# Reading a minibinder's interface with an SRPBCC domain

An arginine stands out on the strands of this site, a positive charge amid hydrophobic and acidic side chains. The target is an SRPBCC domain-containing protein from unclassified Acidobacteriota, and the binder is a 63-residue minibinder. Every structure and binding effect described here is computed rather than measured.

Target sequence: MRRTQPEPDERFEQNIVIAATPATVFECFFRPEALRAWWQVVRSVTTPVALGVYAVEWAPTPYRDDVLGTLGGVFHGTVVEVRPGHQFLVADAYWVPPQGEPIGPMVFEVTCRPDPEGCRLHVRQDGYEPSPRWRRYYAVTARGWQVSLIALKRYAEDSGS

Starting binder: MKIKFSEFYPSILKRIRRFIEENGIEDPEDIERYVKVVFRFVKKNNREPTDEEFEFLYRLLFE

Predicted starting complex, target first:
Amino acid sequence: MRRTQPEPDERFEQNIVIAATPATVFECFFRPEALRAWWQVVRSVTTPVALGVYAVEWAPTPYRDDVLGTLGGVFHGTVVEVRPGHQFLVADAYWVPPQGEPIGPMVFEVTCRPDPEGCRLHVRQDGYEPSPRWRRYYAVTARGWQVSLIALKRYAEDSGS
Amino acid sequence: MKIKFSEFYPSILKRIRRFIEENGIEDPEDIERYVKVVFRFVKKNNREPTDEEFEFLYRLLFE
């Protein structure tokens, strides 16, 4: 659908090429040891089936964001699509900060496609609204993804080497 | 009109769970097939299915 005027970006998207198989990269979003290593997840329940739980938890930060408060907490939702080794989509997703109101609902999708150099990973996260709290969450999340995808690349490439 | 998938996915999930319960769909493979077909419909049509469309998708898979 086309628009007659621009609107603010209401979602995060990023692609990155990782020198590992699509299946290897896909598994990094579900294996607890991988989640701990690349994403610093301290606890997780990740069930790669339709209507399965997708939940990851980070330790509370010693630092507070001026708008969001203490960072860390839980991101959770429901798996609604899964193609093992290739793609999954989580919907009805919320970030539950250590203190304060949840942020959501969101959609989170990961796609792992074959690439001549391994895997082209695409990450998408939707659900941002024009409000100060949502805009701050978007800024924090987008920066977090940029850093985390580099860590994922290093983890997956080192593990496959 | 702008459509945000994140806004109606919670409603669709609630309706899927209700339909599964009401029709006694217990086999995990059948649940996955139904969920997949419903969300494929949503992605193609960019809207929630009607109650009649939920029923139609069920009949398409299991009849």

Each change is made to the binder and judged against the working design, the best so far. At first this is the starting binder, which the models cannot place reliably on the target.

## Charged positions on the binder's helices

Arg18, in the first helix, has no known partner on the target. Does p.Arg18Lys strengthen or weaken the predicted complex?

It does neither, and the binder's placement stays uncertain. Lysine keeps the positive charge and much of the reach, so the surface probably changes little.

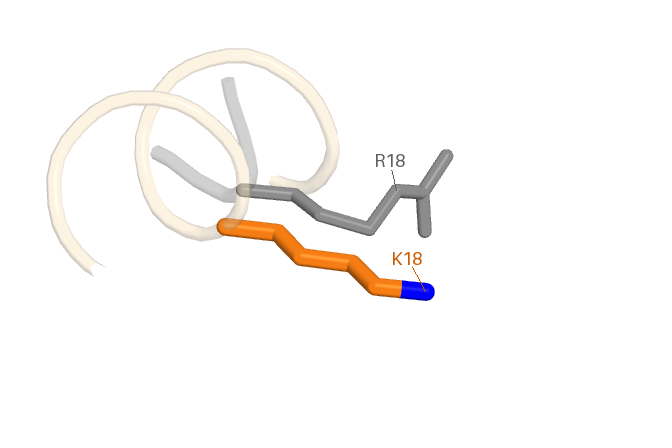
Close-up of p.Arg18Lys, with the old side chain gray and the new one orange; target residues, blue in these views, are too distant to appear. Each close-up shows one of several predicted models, with close polar atoms joined by dashes; some don't hold up in repeat predictions, and the text doesn't count them.

Lys43, in the second helix, also has no established contacts. Does p.Lys43Ala sacrifice predicted binding strength?

Yes, strength is sacrificed. Alanine yields no dependable pose, but the lost positive charge may matter against a site with several acidic residues.

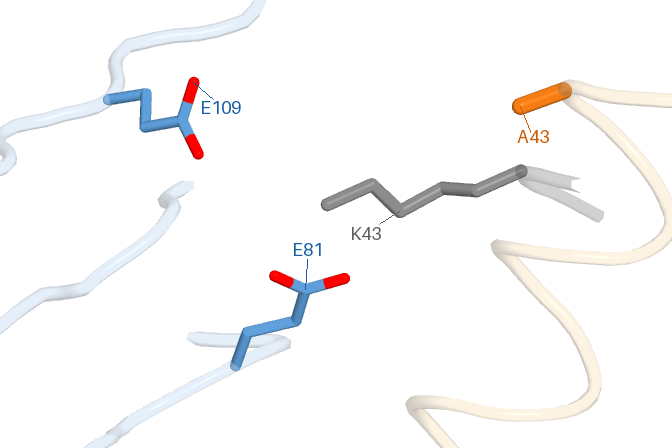
The change p.Lys43Ala, shown with target Glu81 and Glu109.

In which direction does p.Lys43Glu, a charge reversal at the same unplaced lysine, push predicted binding?

Downward, with the pose still unresolved. Alanine and glutamate both remove a long, positive side chain, which suggests that the lysine itself is useful. Lys43 stays.

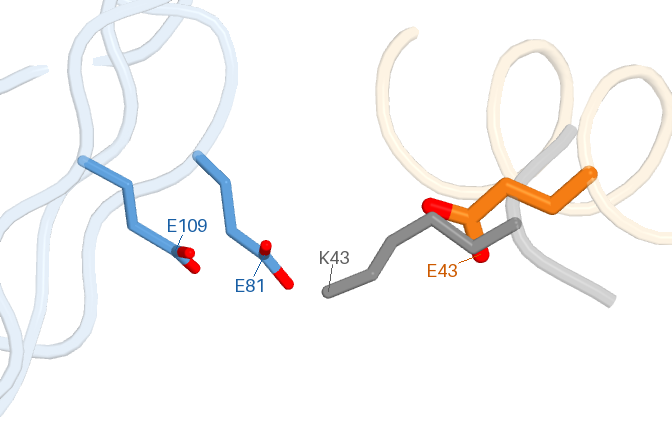
The change p.Lys43Glu, shown with target Glu81 and Glu109.

## The binder's N-terminal loop

Lys4 precedes the first helix and has no assignable partner. With p.Lys4Gly, would the modelled binder hold the target more firmly?

No, about as firmly as before. Glycine makes no lasting contact with the target, and the lysine seems dispensable at this stage.

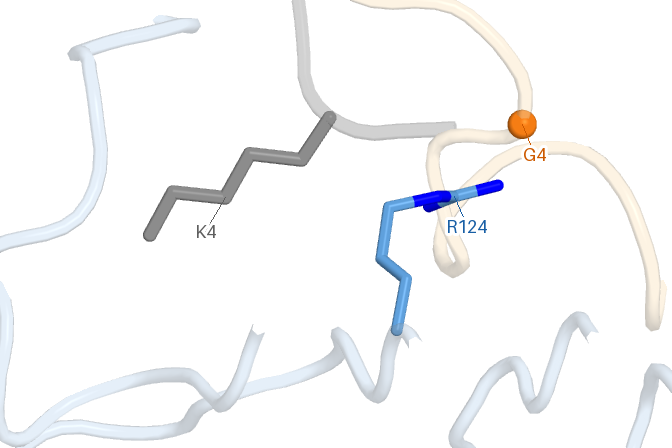
The change p.Lys4Gly with target Arg124, the old binder overlaid on the new pose.

The contacts of Lys2, in the same loop, are unknown. Is p.Lys2Pro likely to strengthen binding?

No, it is probably neutral. Proline restricts the backbone, but the binder still finds no clear position.

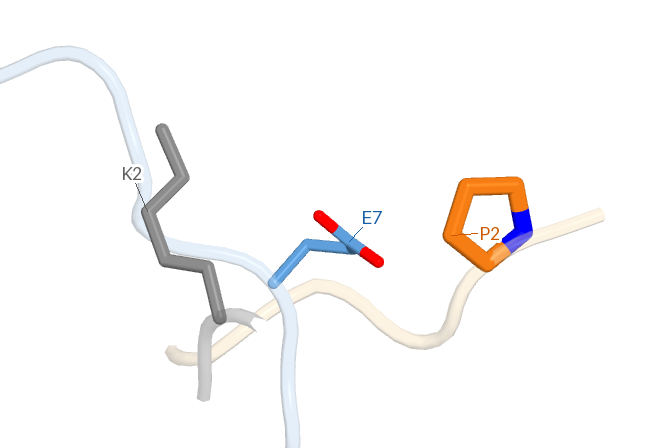
The change p.Lys2Pro with target Glu7, the old binder overlaid on the new pose.

What binding outcome is expected from p.Lys2Asp, which makes that same position negative?

One comparable to the working design. The docking remains ambiguous, with no sign that this charge matters.

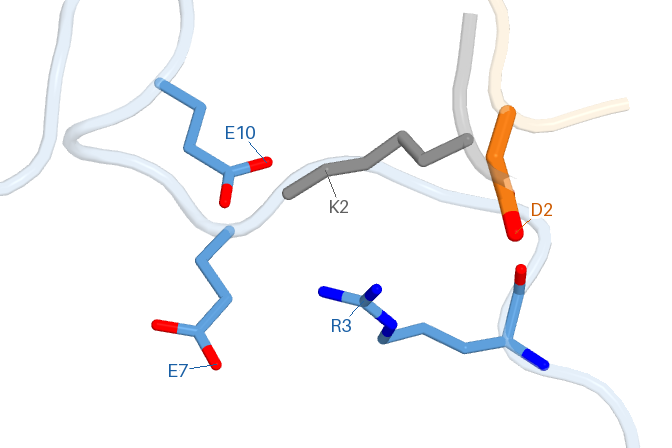
The change p.Lys2Asp, shown with target Arg3, Glu7 and Glu10.

Does p.Lys2Arg, which keeps the charge of this unassigned residue, strengthen or weaken the computed complex?

Neither, and no firm pose emerges. With proline, aspartate and arginine all tolerated, position 2 probably contributes little. The starting binder remains the working design.

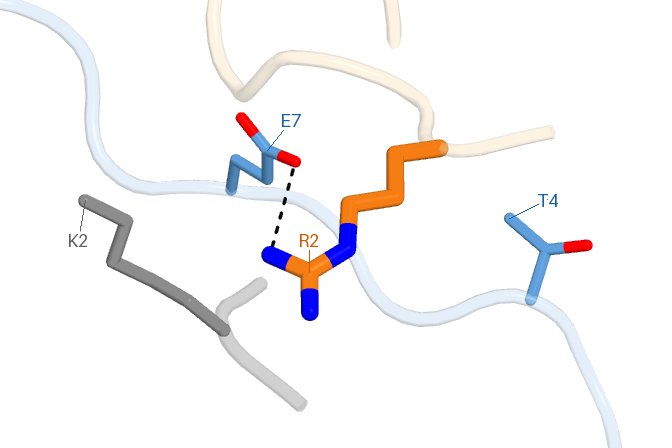
The change p.Lys2Arg with target Thr4 and Glu7, the old binder overlaid on the new pose.

## The second helix and the start of the chain

Asn45 lies late in the second helix, with no identified partner. Does p.Asn45His cost any predicted strength?

No, strength is preserved. Histidine keeps no consistent contact with the target, so its ring presumably has little to act on.

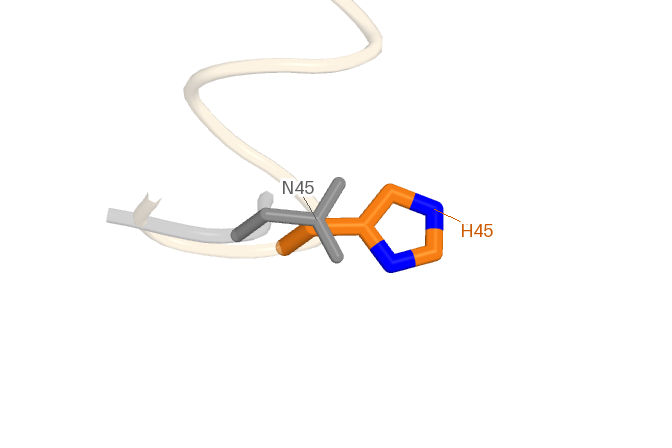
The change p.Asn45His, with no target residue near enough to draw.

Val35 sits midway along that helix, its contacts undetermined. Which way does p.Val35Asp move modelled binding?

Downward, and the complex stays poorly defined. Aspartate is costly to bury and a poor helix former, so it may disturb either the fold or a hydrophobic binding face.

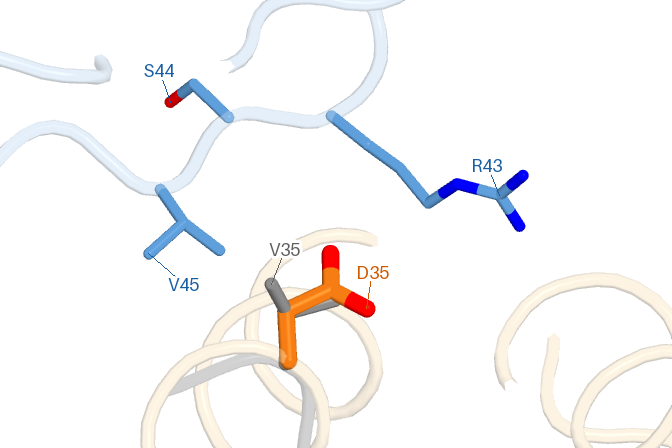
The change p.Val35Asp with target Arg43, Ser44 and Val45, the old binder overlaid on the new pose.

Met1 opens the chain and cannot be assigned a partner. Would p.Met1Tyr give a firmer predicted hold?

No, the hold is much the same. An aromatic ring on a presumably mobile terminus does not settle the binder.

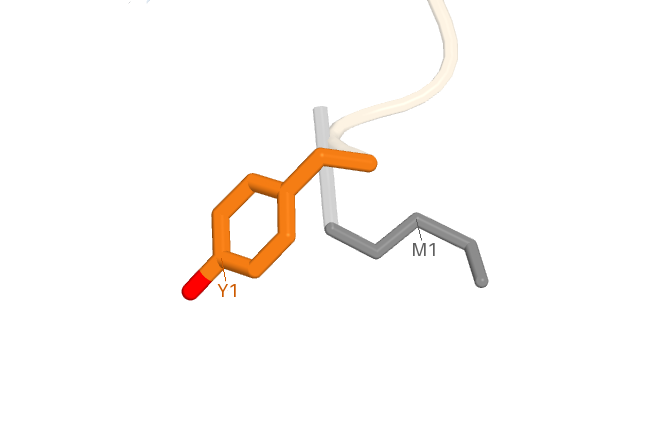
The change p.Met1Tyr, with no target residue near enough to draw.

Ser6, early in the first helix, has no reliable contacts so far. Is p.Ser6Pro likely to improve binding?

No, it is probably neutral, and placement remains doubtful. Proline is often tolerated in a helix's first turn, which may explain the lack of a penalty.

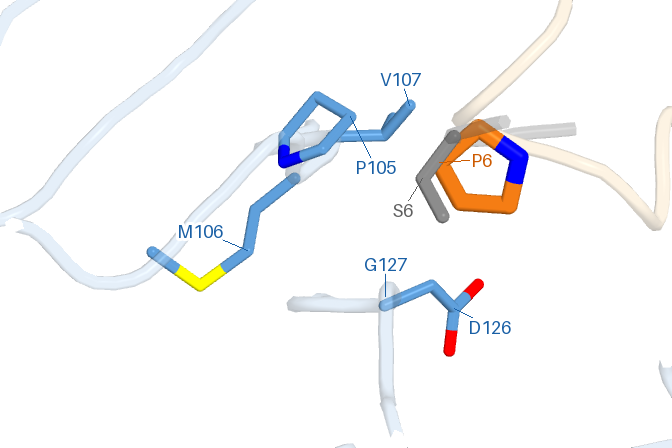
The change p.Ser6Pro, shown with target Pro105, Met106, Val107, Asp126 and Gly127.

Back at the unplaced Met1, what is the expected effect of p.Met1Ile on binding?

Likely comparable to the working design. Isoleucine only grazes target Thr4 and Gln5. As with tyrosine, the identity of the first residue appears unimportant.

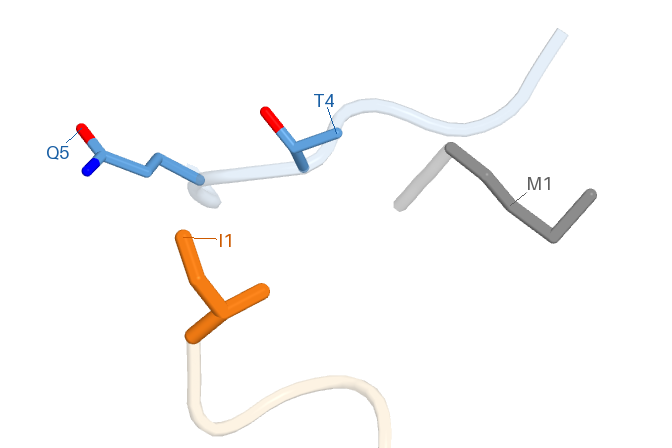
The change p.Met1Ile with target Thr4 and Gln5, the old binder overlaid on the new pose.

Lys4 still has no defined partner. Does p.Lys4Glu strengthen or weaken the predicted complex?

It does neither, and the pose is unsettled. Together with the glycine result, this suggests that charge here does not decide how the starting binder docks.

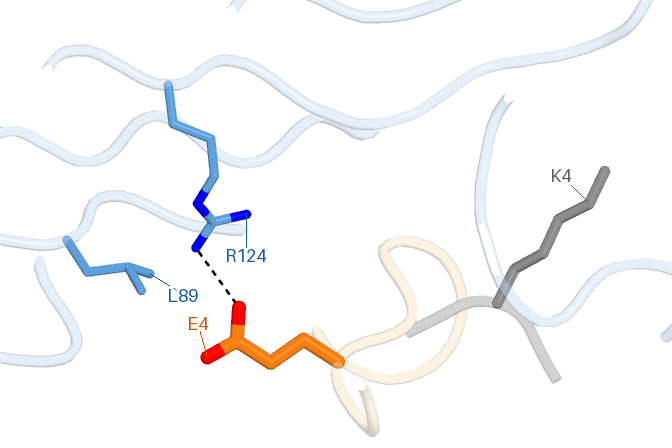
The change p.Lys4Glu with target Leu89 and Arg124, the old binder overlaid on the new pose.

Val35 likewise remains unplaced. Does p.Val35Ile, which adds one carbon, give up computed binding strength?

Yes, it does, with no trustworthy pose to show why. Since both aspartate and isoleucine fare worse, this position may need valine's size as well as its hydrophobicity. None of these changes is carried forward.

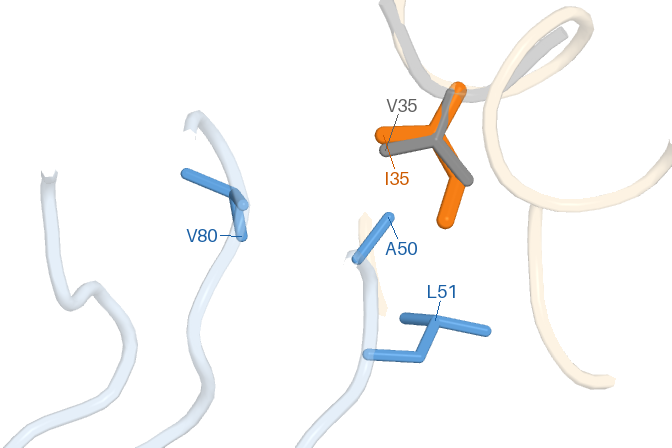
The change p.Val35Ile, shown with target Ala50, Leu51 and Val80.

## The first helix and its neighbor

Phe5, at the start of the first helix, has no established contact with the target. In which direction does p.Phe5Glu push predicted binding?

Sharply upward, and the binder now takes a defined pose. Glu5 forms a salt bridge with target Arg124 and rests against Val107, although it also lies near the like charge of Asp126.

Phenylalanine cannot form that ion pair, which plausibly helps fix the helix on the target's strands. A negative charge also tends to stabilize the N-terminal end of a helix. Glutamate brings no gain at position 4, so exact placement seems to matter. This becomes the working design.

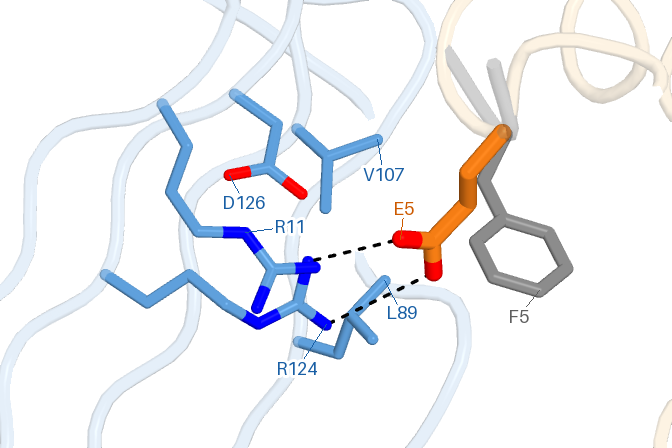
The change p.Phe5Glu, shown with target Arg11, Leu89, Val107, Arg124 and Asp126.

Further along the helix, Leu13 lies against target Thr78 and Val80. With p.Leu13Ile, would the modelled binder hold on more firmly?

Yes, far more firmly. Ile13 keeps both partners and also reaches target Ala91. Isoleucine has the same atoms as leucine but branches closer to the backbone, a shape that probably fits this patch of small side chains better.

Some contacts disappear elsewhere. Binder Lys4 loses a hydrogen bond to the backbone of target Gly127, and binder Glu5 and Tyr9 no longer lean on target Val107, which suggests that the helix shifts. The working design now carries both p.Phe5Glu and p.Leu13Ile.

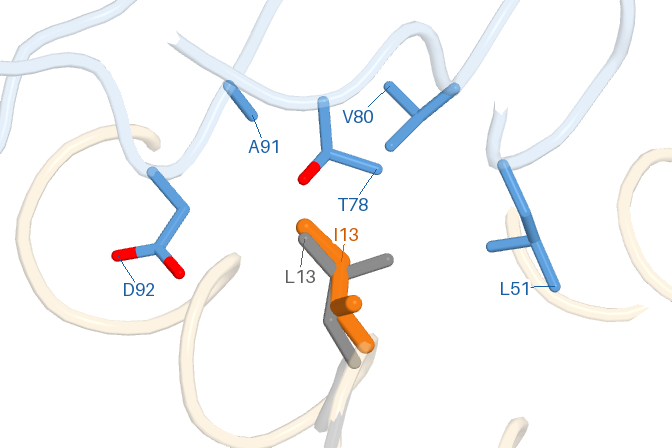
The change p.Leu13Ile, shown with target Leu51, Thr78, Val80, Ala91 and Asp92.

One turn later, Arg17 rests on target Leu51. Is p.Arg17Glu likely to strengthen binding?

No, it probably weakens it greatly, and the defined pose is lost. Arginine's long hydrocarbon stem can cover a leucine while its charge stays in water. Glutamate is shorter and adds negative charge near an already acidic site, and either difference could be responsible. Arg17 is retained.

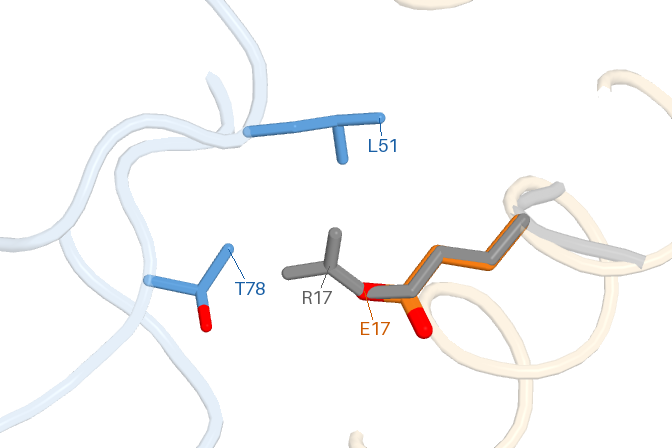
The change p.Arg17Glu with target Leu51 and Thr78, the variant overlaid on the earlier design's pose.

Ile12, in the first helix, makes no persistent contact with the target. What binding outcome is expected from p.Ile12Leu?

Binding is likely impaired. Leucine does not engage the target either. Binder Lys4 regains its hydrogen bond to target Gly127, and binder Glu5 and Tyr9 return to target Val107, yet the design fares worse.

The contacts do not explain the loss. Position 12 may act through the binder's internal packing, and it remains isoleucine.

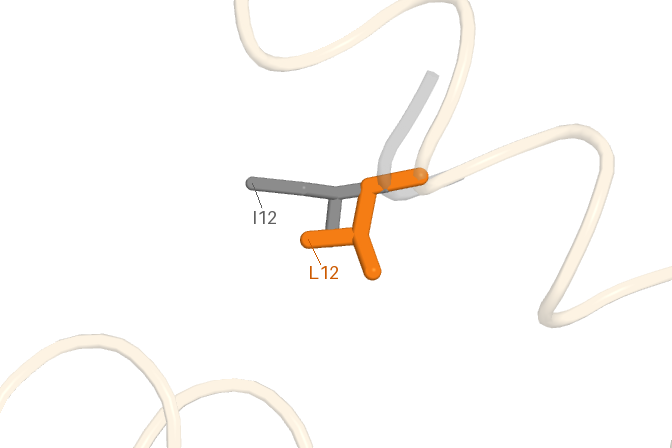
The change p.Ile12Leu, with no target residue near enough to draw.

Ile31, in the second helix, only brushes target Leu51. Does p.Ile31Gln strengthen or weaken the predicted complex?

It weakens it greatly. Glutamine has no stable target contact, although the hydrogen bond from binder Lys4 to target Gly127 returns, as does the packing of binder Glu5 on target Val107.

Losing so light a touch seems too little to account for the drop. Isoleucine may help hold the helices together, a job for which a polar amide is poorly suited. The change is not kept.

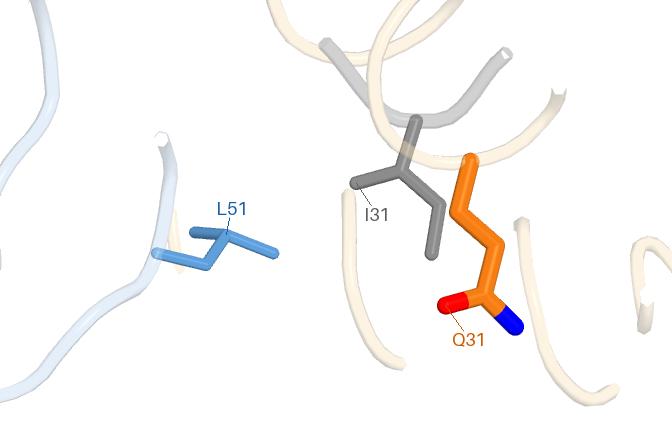
The change p.Ile31Gln, shown with target Leu51.

## The whole interface

The best design combines p.Phe5Glu and p.Leu13Ile. It is predicted to bind far better than the starting binder, and its interface is modelled with confidence.

Final binder: MKIKESEFYPSIIKRIRRFIEENGIEDPEDIERYVKVVFRFVKKNNREPTDEEFEFLYRLLFE

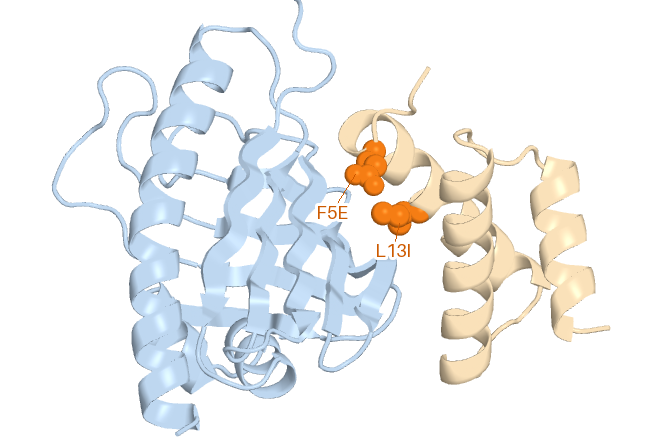
The final complex, with the target pale blue, the binder pale orange and the side chains that differ from the start as orange spheres.

What does this target want from a binder?

The predictions favor a hydrophobic center with matched charges around it. On the binder's first helix, that means glutamate at position 5 for target Arg124, isoleucine at 13 for target Thr78, Val80 and Ala91, and a long arginine at 17 over target Leu51. On the second helix, they favor a compact valine at 35, which sits on target Ala50 and Leu51, and lysine at 43, which forms a salt bridge with target Glu81. These final contacts may explain the earlier losses at 35 and 43.

Other modelled contacts complete the surface, though their value is not isolated. Binder Tyr9 covers target Val80, Leu89 and Ala91, and binder Phe39 also meets Val80. At the edges, binder Ser6 touches target Met106, Pro10 meets target Asp92 and Pro105, and Glu32 hydrogen-bonds to the backbone of target Ala50. Binder Lys4 lies against target Gly127 and pairs with Glu129, but its replacements are tested only in the starting binder, where they are neutral, as are those at positions 1, 2, 6, 18 and 45.

The predictions argue against glutamate at binder position 17, removing the positive charge at 43, and enlarging or charging position 35. They also favor keeping Ile12 and Ile31, which may support the interface from within the binder. Restoring the contacts with target Val107 and the Gly127 backbone does not compensate for replacing either one.